The target is an addiction module antitoxin from Bacteroidota, possibly a single domain of the protein.

Target sequence: MMNEDDESQEFLYTIIPTSIYKKELKKYKKQPKKFDKIEKIVQILMEKGSEGIPFDRYPHLLTGNYKGCMECHIEPDLLLIWKQYEEEKLIILNRVGTHSELFN

Starting nanobody, numbered sequentially along the chain: QVQLQESGGGLVQPGGSLTLSCAASGYISSLIIMGWFRQAPGKENEGVAAISLDDGITTYADSVKGRFTISRDNAKDTVYLRMNSLKPEDTAIYYCASIDPEVDDDNIWNYWGQGTQVTVSS

Predicted structure:
Amino acid sequence: MMNEDDESQEFLYTIIPTSIYKKELKKYKKQPKKFDKIEKIVQILMEKGSEGIPFDRYPHLLTGNYKGCMECHIEPDLLLIWKQYEEEKLIILNRVGTHSELFN
Amino acid sequence: QVQLQESGGGLVQPGGSLTLSCAASGYISSLIIMGWFRQAPGKENEGVAAISLDDGITTYADSVKGRFTISRDNAKDTVYLRMNSLKPEDTAIYYCASIDPEVDDDNIWNYWGQGTQVTVSS
Repeated sequence: MMNEDDESQEFLYTIIPTSIYKKELKKYKKQPKKFDKIEKIVQILMEKGSEGIPFDRYPHLLTGNYKGCMECHIEPDLLLIWKQYEEEKLIILNRVGTHSELFN
Repeated sequence: QVQLQESGGGLVQPGGSLTLSCAASGYISSLIIMGWFRQAPGKENEGVAAISLDDGITTYADSVKGRFTISRDNAKDTVYLRMNSLKPEDTAIYYCASIDPEVDDDNIWNYWGQGTQVTVSS
């Protein structure tokens, strides 16, 4: 009897998913392990923004078509792409998927 | 199997410089990112720097920004960490690590070297 679950958190950022993100997330709702991992990273974004993502998730800015967006790794080949608007305290979730899905 | 081998560690005075190398060998064609972590005595492992093997995008821990530079060779099988303006706080075992998206793992850094000691002391 060692688990404590504290779901009350102070949130610094509003999260808004794109239509594409919602479609991509749909397949992971059937994969509880992956879905839980995605939700945990989104929770960190909501609470702390991009600064809350640990280095070992390799958070970094993207270039090219995703200029201004951030990316991190949820699994070696499961990526999350978002854009943070600091003045508005807003995070847009753009994409979630494998490297080939997002960049091919 | 991927093997990562660090080299270039040693003893250096405060303000000095060192360059670490990490050579990857084995089935390395699917590696996408390589980087450096460090662990000081009595402290948790922490990320230092990372570089994308494809597009060269780099990331640094705040504590090393402006002092450390990560780079890669043209063959994309070796990364370097040039460490300038070294401080006693940089004393640690430095580990090379890599990300292979073909490995299904909760830890996204799936391959690790054995580490190389860096000691910054007068």

All structures and outcomes here come from a structural model, so they are plausible predictions that no experiment has checked.

## Mutant 1: position 33

The first substitution is isoleucine 33 to valine, in the binder's CDR1, where the isoleucine rests against the target's Tyr58 and His73. It is predicted to be beneficial. Valine keeps the Tyr58 contact and gives up His73, so a shorter branched side chain may fit more comfortably beside the tyrosine ring. This mutant becomes the parent, the design on which subsequent substitutions are made.

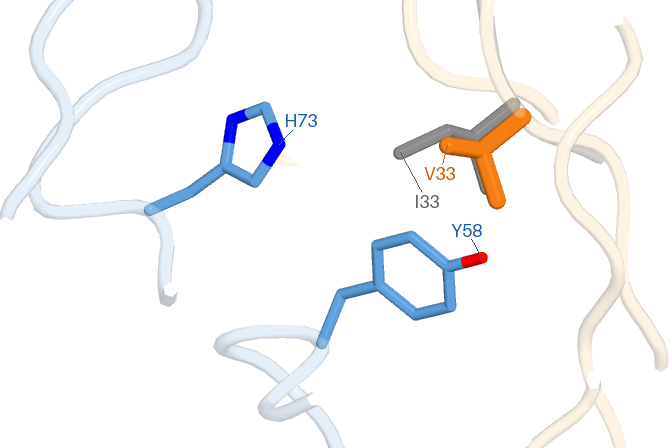
Isoleucine 33 to valine, with the old side chain in gray, the new one in orange, and the target's Tyr58 and His73 in blue. Only one of the repeated predictions is pictured each time, with dashes for its possible hydrogen bonds; a bond that most other predictions lack is treated as absent in the text.

## Mutant 2: position 107

In CDR3, Asn107 only grazes the target's Pro76. Changing asparagine 107 to serine is predicted to be neutral. Serine makes the same faint contact, which suggests that either small polar residue will do at this peripheral position. The parent is unchanged.

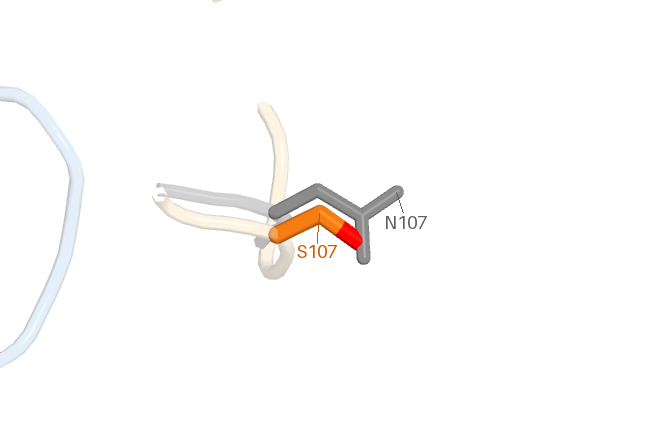
Asparagine 107 to serine, with no target residue near enough to be drawn.

## Mutant 3: position 50

Ala50, in CDR2, sits against the target's Phe55 and Tyr58. With alanine 50 to isoleucine, the modelled interaction gets weaker. Isoleucine touches both rings, and the binder's Thr59 and Ile99 pick up the target's Tyr58 and His73, respectively, but framework residue Phe37 loses its contact with Phe55. The extra bulk probably disturbs an already snug fit, and alanine stays.

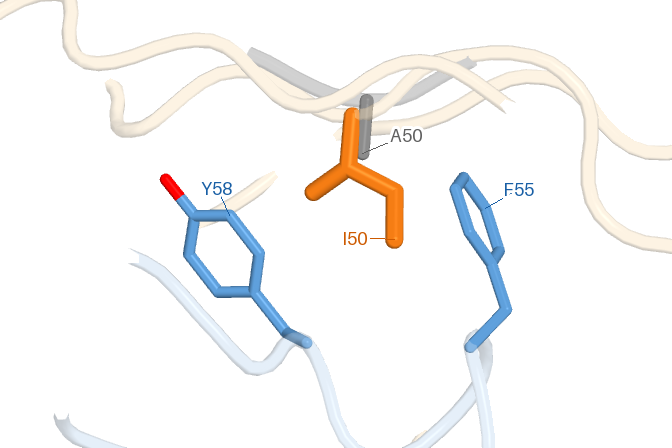
Alanine 50 to isoleucine, beside the target's Phe55 and Tyr58.

## Mutant 4: position 110

Next comes asparagine 110 to proline, at a CDR3 position that just brushes the target's Pro76. Predicted affinity is lower. The proline has no lasting contact with the target. Elsewhere, the binder's Thr59 and Ile99 meet Tyr58, its Ile108 leaves Ile74, and its Asp104 comes near the similarly charged Glu75. Proline restricts the backbone and lacks an amide hydrogen, so it may reshape the loop around it. The parent keeps asparagine.

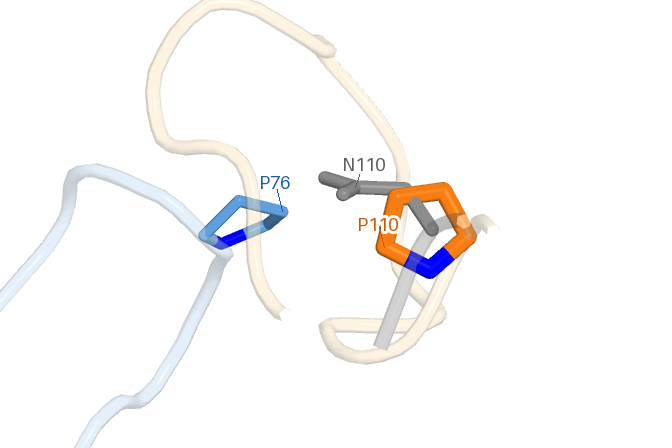
Asparagine 110 to proline, with the target's Pro76.

## Mutant 5: position 106

Asp106, in CDR3, forms a salt bridge with the target's Lys37 but also lies near its negatively charged Glu75. Aspartate 106 to serine leaves predicted affinity about the same. Serine only skims the target's Lys37 and Ile74. Removing the charge takes away an attraction and a repulsion together, and the two may roughly cancel. The substitution is not carried forward.

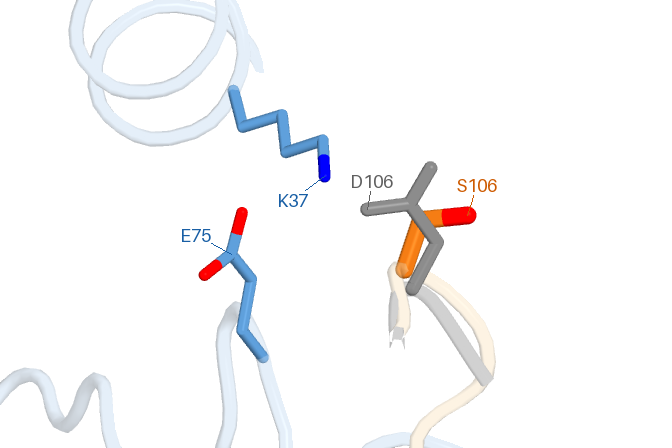
Aspartate 106 to serine, with the target's Lys37 and Glu75.

## Mutant 6: position 50

Alanine 50 to phenylalanine puts a ring where a methyl group meets the target's Phe55 and Tyr58. This is predicted to diminish binding. The ring touches both and reaches the target's Asp56 too, yet the binder's Phe37 again parts from Phe55. As with isoleucine, crowding seems to outweigh the added contact. Ala50 remains.

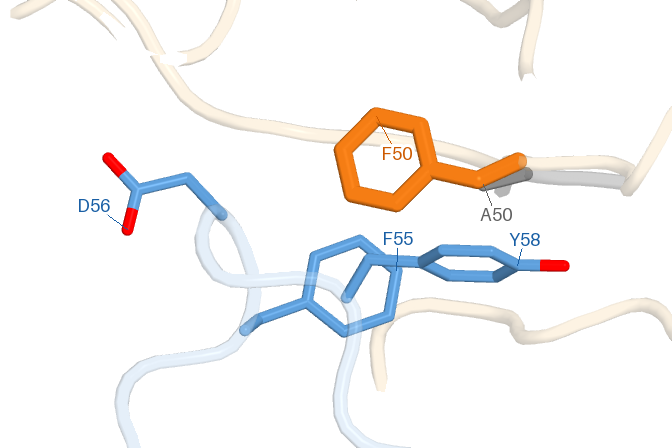
Alanine 50 to phenylalanine, with the target's Phe55, Asp56 and Tyr58.

## Mutant 7: position 50

The same alanine, lying against the target's Phe55 and Tyr58, is changed again: alanine 50 to arginine. The substitution is predicted to be strongly deleterious. The model cannot place this mutant reliably, so there are no new contacts to interpret. Arginine probably adds the cost of burying a charge to the crowding suspected for the other large residues. It is discarded.

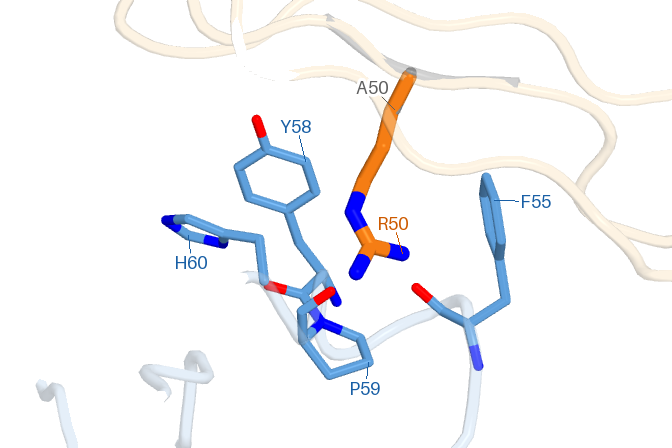
Alanine 50 to arginine, overlaid on the parent's pose, with the target's Phe55, Tyr58, Pro59 and His60.

## Mutant 8: position 108

Ile108, in CDR3, nestles among the target's Arg57, His73, Ile74 and Glu75. After isoleucine 108 to leucine, predicted affinity is far lower, and no trustworthy binding arrangement emerges. The two residues are isomers, but isoleucine branches at the beta carbon and leucine one carbon farther out. This site may therefore depend on exact shape, or on the way beta branching steadies the loop. The parent retains isoleucine.

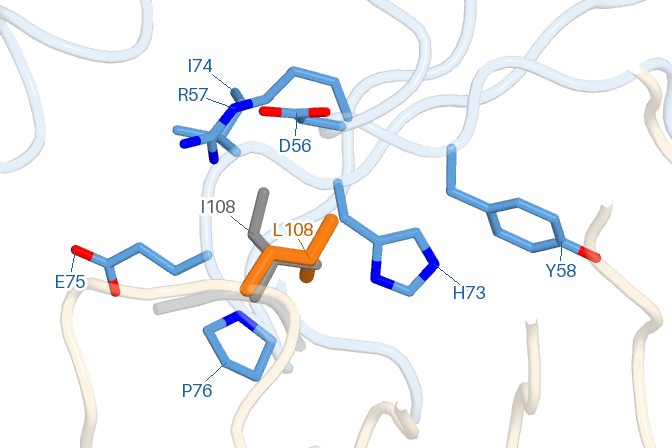
Isoleucine 108 to leucine, with surrounding target residues including Arg57, His73, Ile74 and Glu75.

## Mutant 9: position 55

The binder's Asp55, in CDR2, makes glancing contact with the target's Thr63. For aspartate 55 to leucine, the prediction is neutral. Leucine touches Thr63 just as lightly. When a charged and a hydrophobic residue fare alike, the position is probably too exposed to matter much. The parent stands.

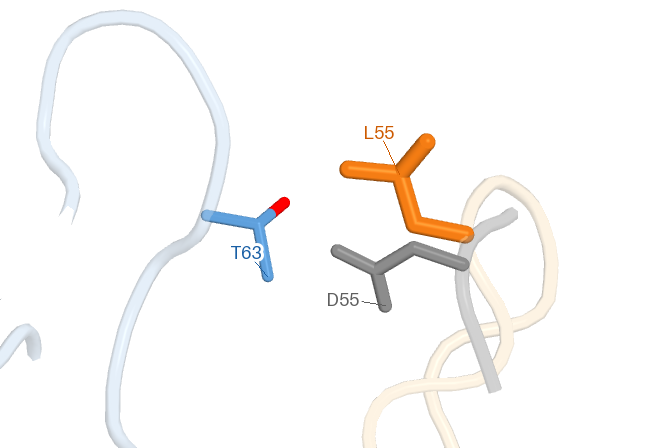
Aspartate 55 to leucine, near the target's Thr63.

## Mutant 10: position 101

Proline 101 to arginine alters a CDR3 residue that leans on the target's Asp77. The modelled interaction gets stronger. Arginine keeps that contact and extends to the target's His99, and its positive charge may suit the acidic Asp77, although it forms no salt bridge in the model.

Other binder residues adjust as well. Thr59 meets the target's Tyr58, Ile108 leaves Ile74, and Asp104 forms a salt bridge with Lys34 while also nearing Glu75. The gain may thus reflect both longer reach and a resettled loop. This mutant is the new parent, carrying Val33 and Arg101.

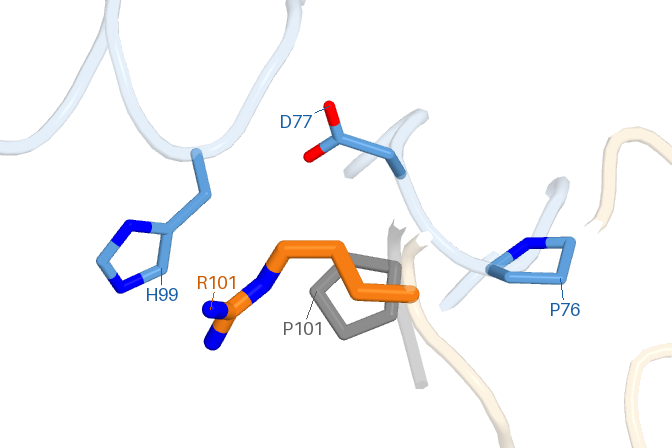
Proline 101 to arginine, with the target's Pro76, Asp77 and His99.

## Mutant 11: position 101

Arg101 now spans the target's Asp77 and His99. Arginine 101 to phenylalanine is predicted to be deleterious. The ring stays against Asp77 but misses His99, and it offers no positive charge to the aspartate. Size alone apparently cannot replace what arginine supplies, so Arg101 is kept.

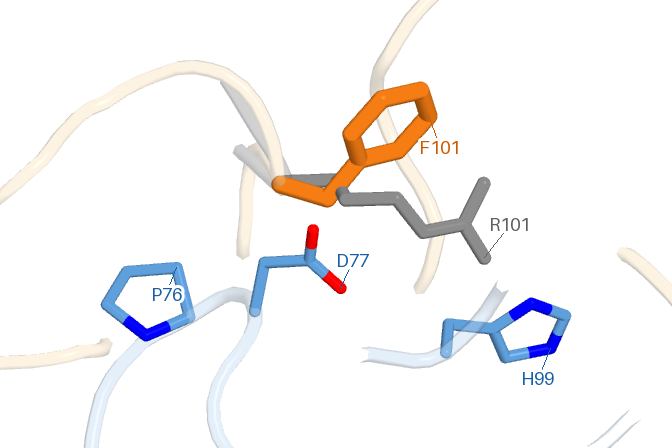
Arginine 101 to phenylalanine, with the target's Pro76, Asp77 and His99.

## Mutant 12: position 109

Trp109, in CDR3, lies against the target's Asp56 and donates a hydrogen bond to its backbone. Tryptophan 109 to arginine is predicted to diminish binding sharply. The model settles on no dependable complex. Although arginine could in principle pair with the aspartate, a flexible charged chain is probably a poor substitute for a flat, largely nonpolar ring. The parent is unaltered.

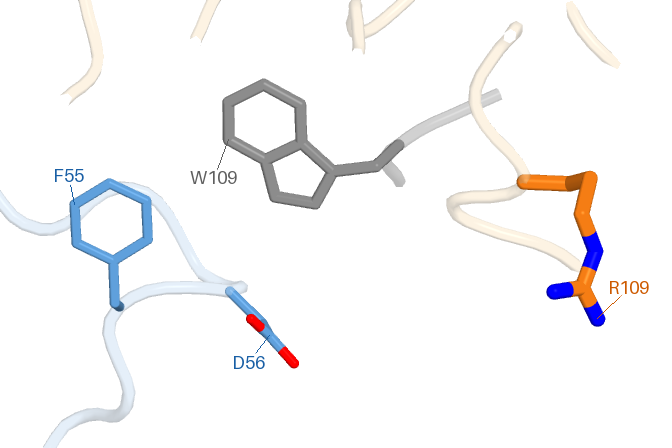
Tryptophan 109 to arginine, overlaid on the parent's pose, with the target's Phe55 and Asp56.

## Mutant 13: position 57

The binder's Ile57, in CDR2, has a backbone hydrogen bond with the target's Tyr58 and rests on His60. With isoleucine 57 to arginine, predicted affinity is lower. Arginine preserves both interactions, lies along the target's Leu62 and Thr63, and hydrogen bonds to Thr63 and the backbone of Leu61. Meanwhile, the binder's Asp104 loses its salt bridge with Lys34.

These contacts do not readily explain the result. Immobilizing a long side chain and stripping water from its charge may cost more than the new bonds return. Isoleucine stays.

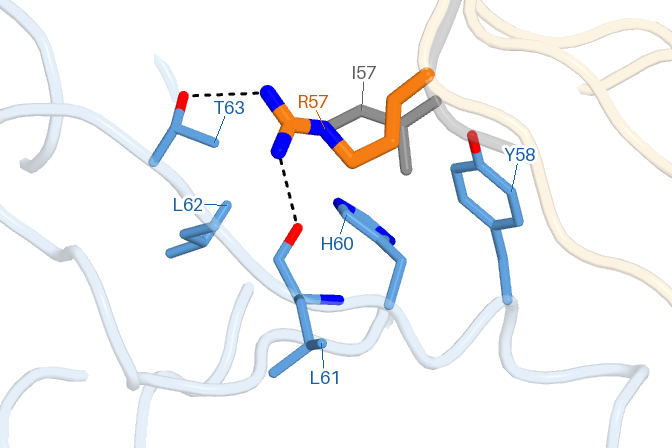
Isoleucine 57 to arginine, with the target's Tyr58, His60, Leu61, Leu62 and Thr63.

## Mutant 14: position 101

Arginine 101 to histidine revisits the residue touching the target's Asp77 and His99. Here the modelled interaction gets weaker. Histidine retains only Asp77, though the binder's Phe37 gains contact with the target's Asp56. Being shorter than arginine and mostly uncharged at neutral pH, histidine probably falls short for the same reasons as phenylalanine. The parent holds on to Arg101.

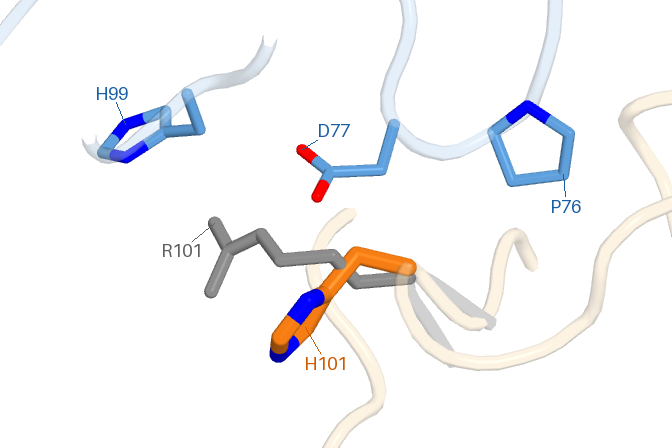
Arginine 101 to histidine, with the target's Pro76, Asp77 and His99.

## Mutant 15: position 99

The binder's Ile99, in CDR3, presses against the target's Pro76. Changing isoleucine 99 to glycine is predicted to be deleterious. Glycine makes no persistent contact, and the binder's Ile32 meets Pro76 instead, apparently without making up the loss. Removing the side chain likely sacrifices hydrophobic packing and loosens the loop. Ile99 is retained.

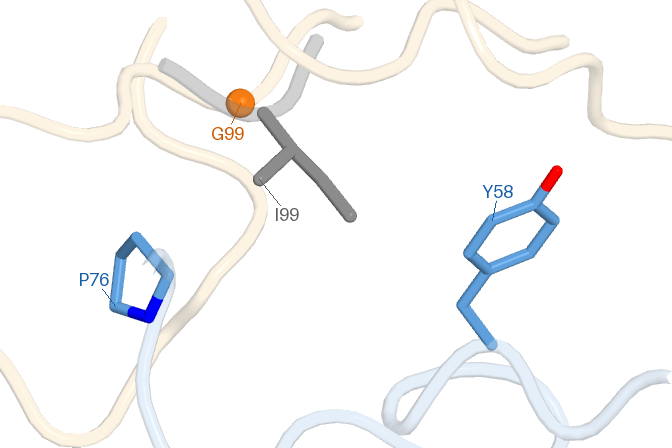
Isoleucine 99 to glycine, with the target's Tyr58 and Pro76.

## Mutant 16: position 109

Tryptophan 109 to phenylalanine replaces the ring that lies on the target's Asp56 and hydrogen bonds to its backbone. It is predicted to boost binding. Phenylalanine cannot make that bond, but it stays against Asp56, which the binder's Phe37 now touches too.

The gain comes despite other losses: the binder's Asp104 gives up its salt bridge with Lys34, Asp106 its backbone hydrogen bond with Arg57, and Ile108 its contact with Pro76. Together with the arginine result, this suggests that a well-fitting aromatic ring matters more here than hydrogen bonding. Phe109 joins Val33 and Arg101 in the new parent.

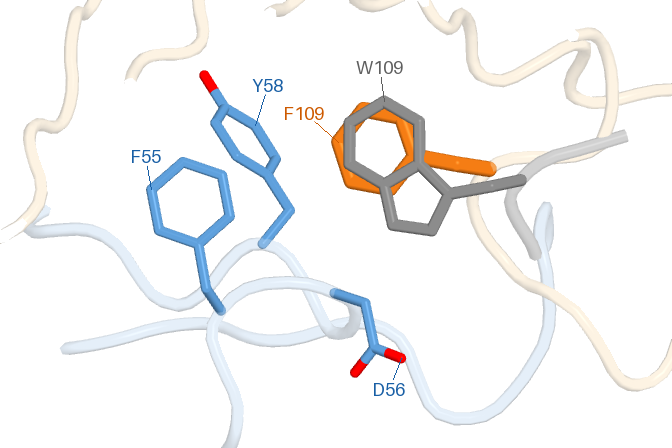
Tryptophan 109 to phenylalanine, with the target's Phe55, Asp56 and Tyr58.

## Mutant 17: position 32

Ile32, in CDR1, lightly touches the target's His73 and Pro76. Isoleucine 32 to arginine gives lower predicted affinity. Arginine finds no stable partner on the target, while the binder's Ile99 gains contact with His73. Such small contact changes leave the cause uncertain, but isoleucine may help support the nonpolar packing nearby. The substitution is dropped.

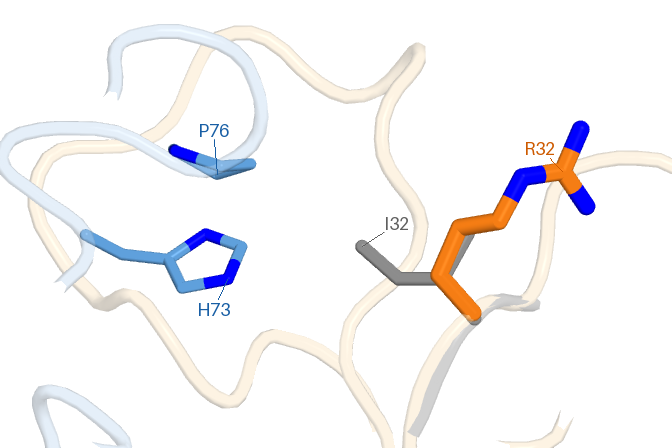
Isoleucine 32 to arginine, with the target's His73 and Pro76.

## The final design

The best design overall is mutant 16, which combines isoleucine 33 to valine, proline 101 to arginine and tryptophan 109 to phenylalanine. Its predicted affinity is far higher than that of the starting nanobody, and its interface is modelled with confidence.

Final sequence: QVQLQESGGGLVQPGGSLTLSCAASGYISSLIVMGWFRQAPGKENEGVAAISLDDGITTYADSVKGRFTISRDNAKDTVYLRMNSLKPEDTAIYYCASIDREVDDDNIFNYWGQGTQVTVSS

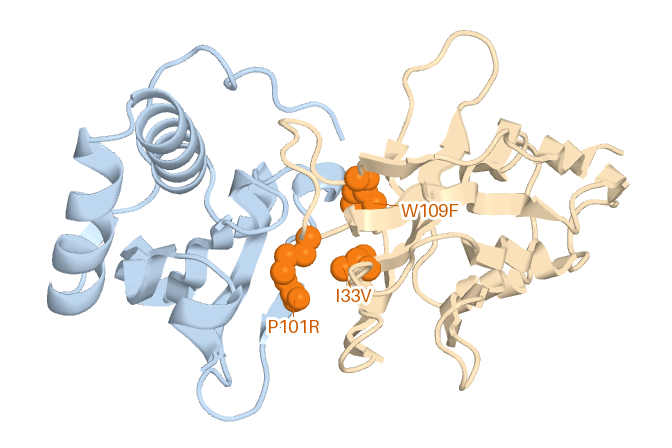
The whole final complex, with the target in pale blue, the binder in pale orange, and side chains that differ from the start as orange spheres.

## What this target wants from a binder

The predictions favor a closely fitted, largely nonpolar surface against the target's Phe55, Asp56 and Tyr58. The binder's Val33, Phe37, Ala50, Thr59 and Phe109 supply it, while Ser52 and Ile57 make backbone hydrogen bonds with Tyr58. Position 33 prefers valine to isoleucine, position 50 needs to stay small, and position 109 does best with a compact aromatic ring. Positions 37, 52 and 59 were not varied, so their preferences are unknown.

Against the target's stretch from His73 to Asp77, the predictions favor isoleucine at binder position 108, where even leucine fares badly, and a hydrophobic side chain at 99 to cover Pro76. Position 101 favors the length and positive charge of arginine, which reaches both Asp77 and the target's His99. Binder positions 55, 106 and 107 tolerate the substitutions tried and look less important.

The changes to avoid, according to the model, are added bulk at binder position 50, arginine at 32, 50, 57 or 109, phenylalanine or histidine in place of Arg101, glycine at 99 and proline at 110. Throughout, fit appears to be a better guide to predicted binding than extra contacts or hydrogen bonds.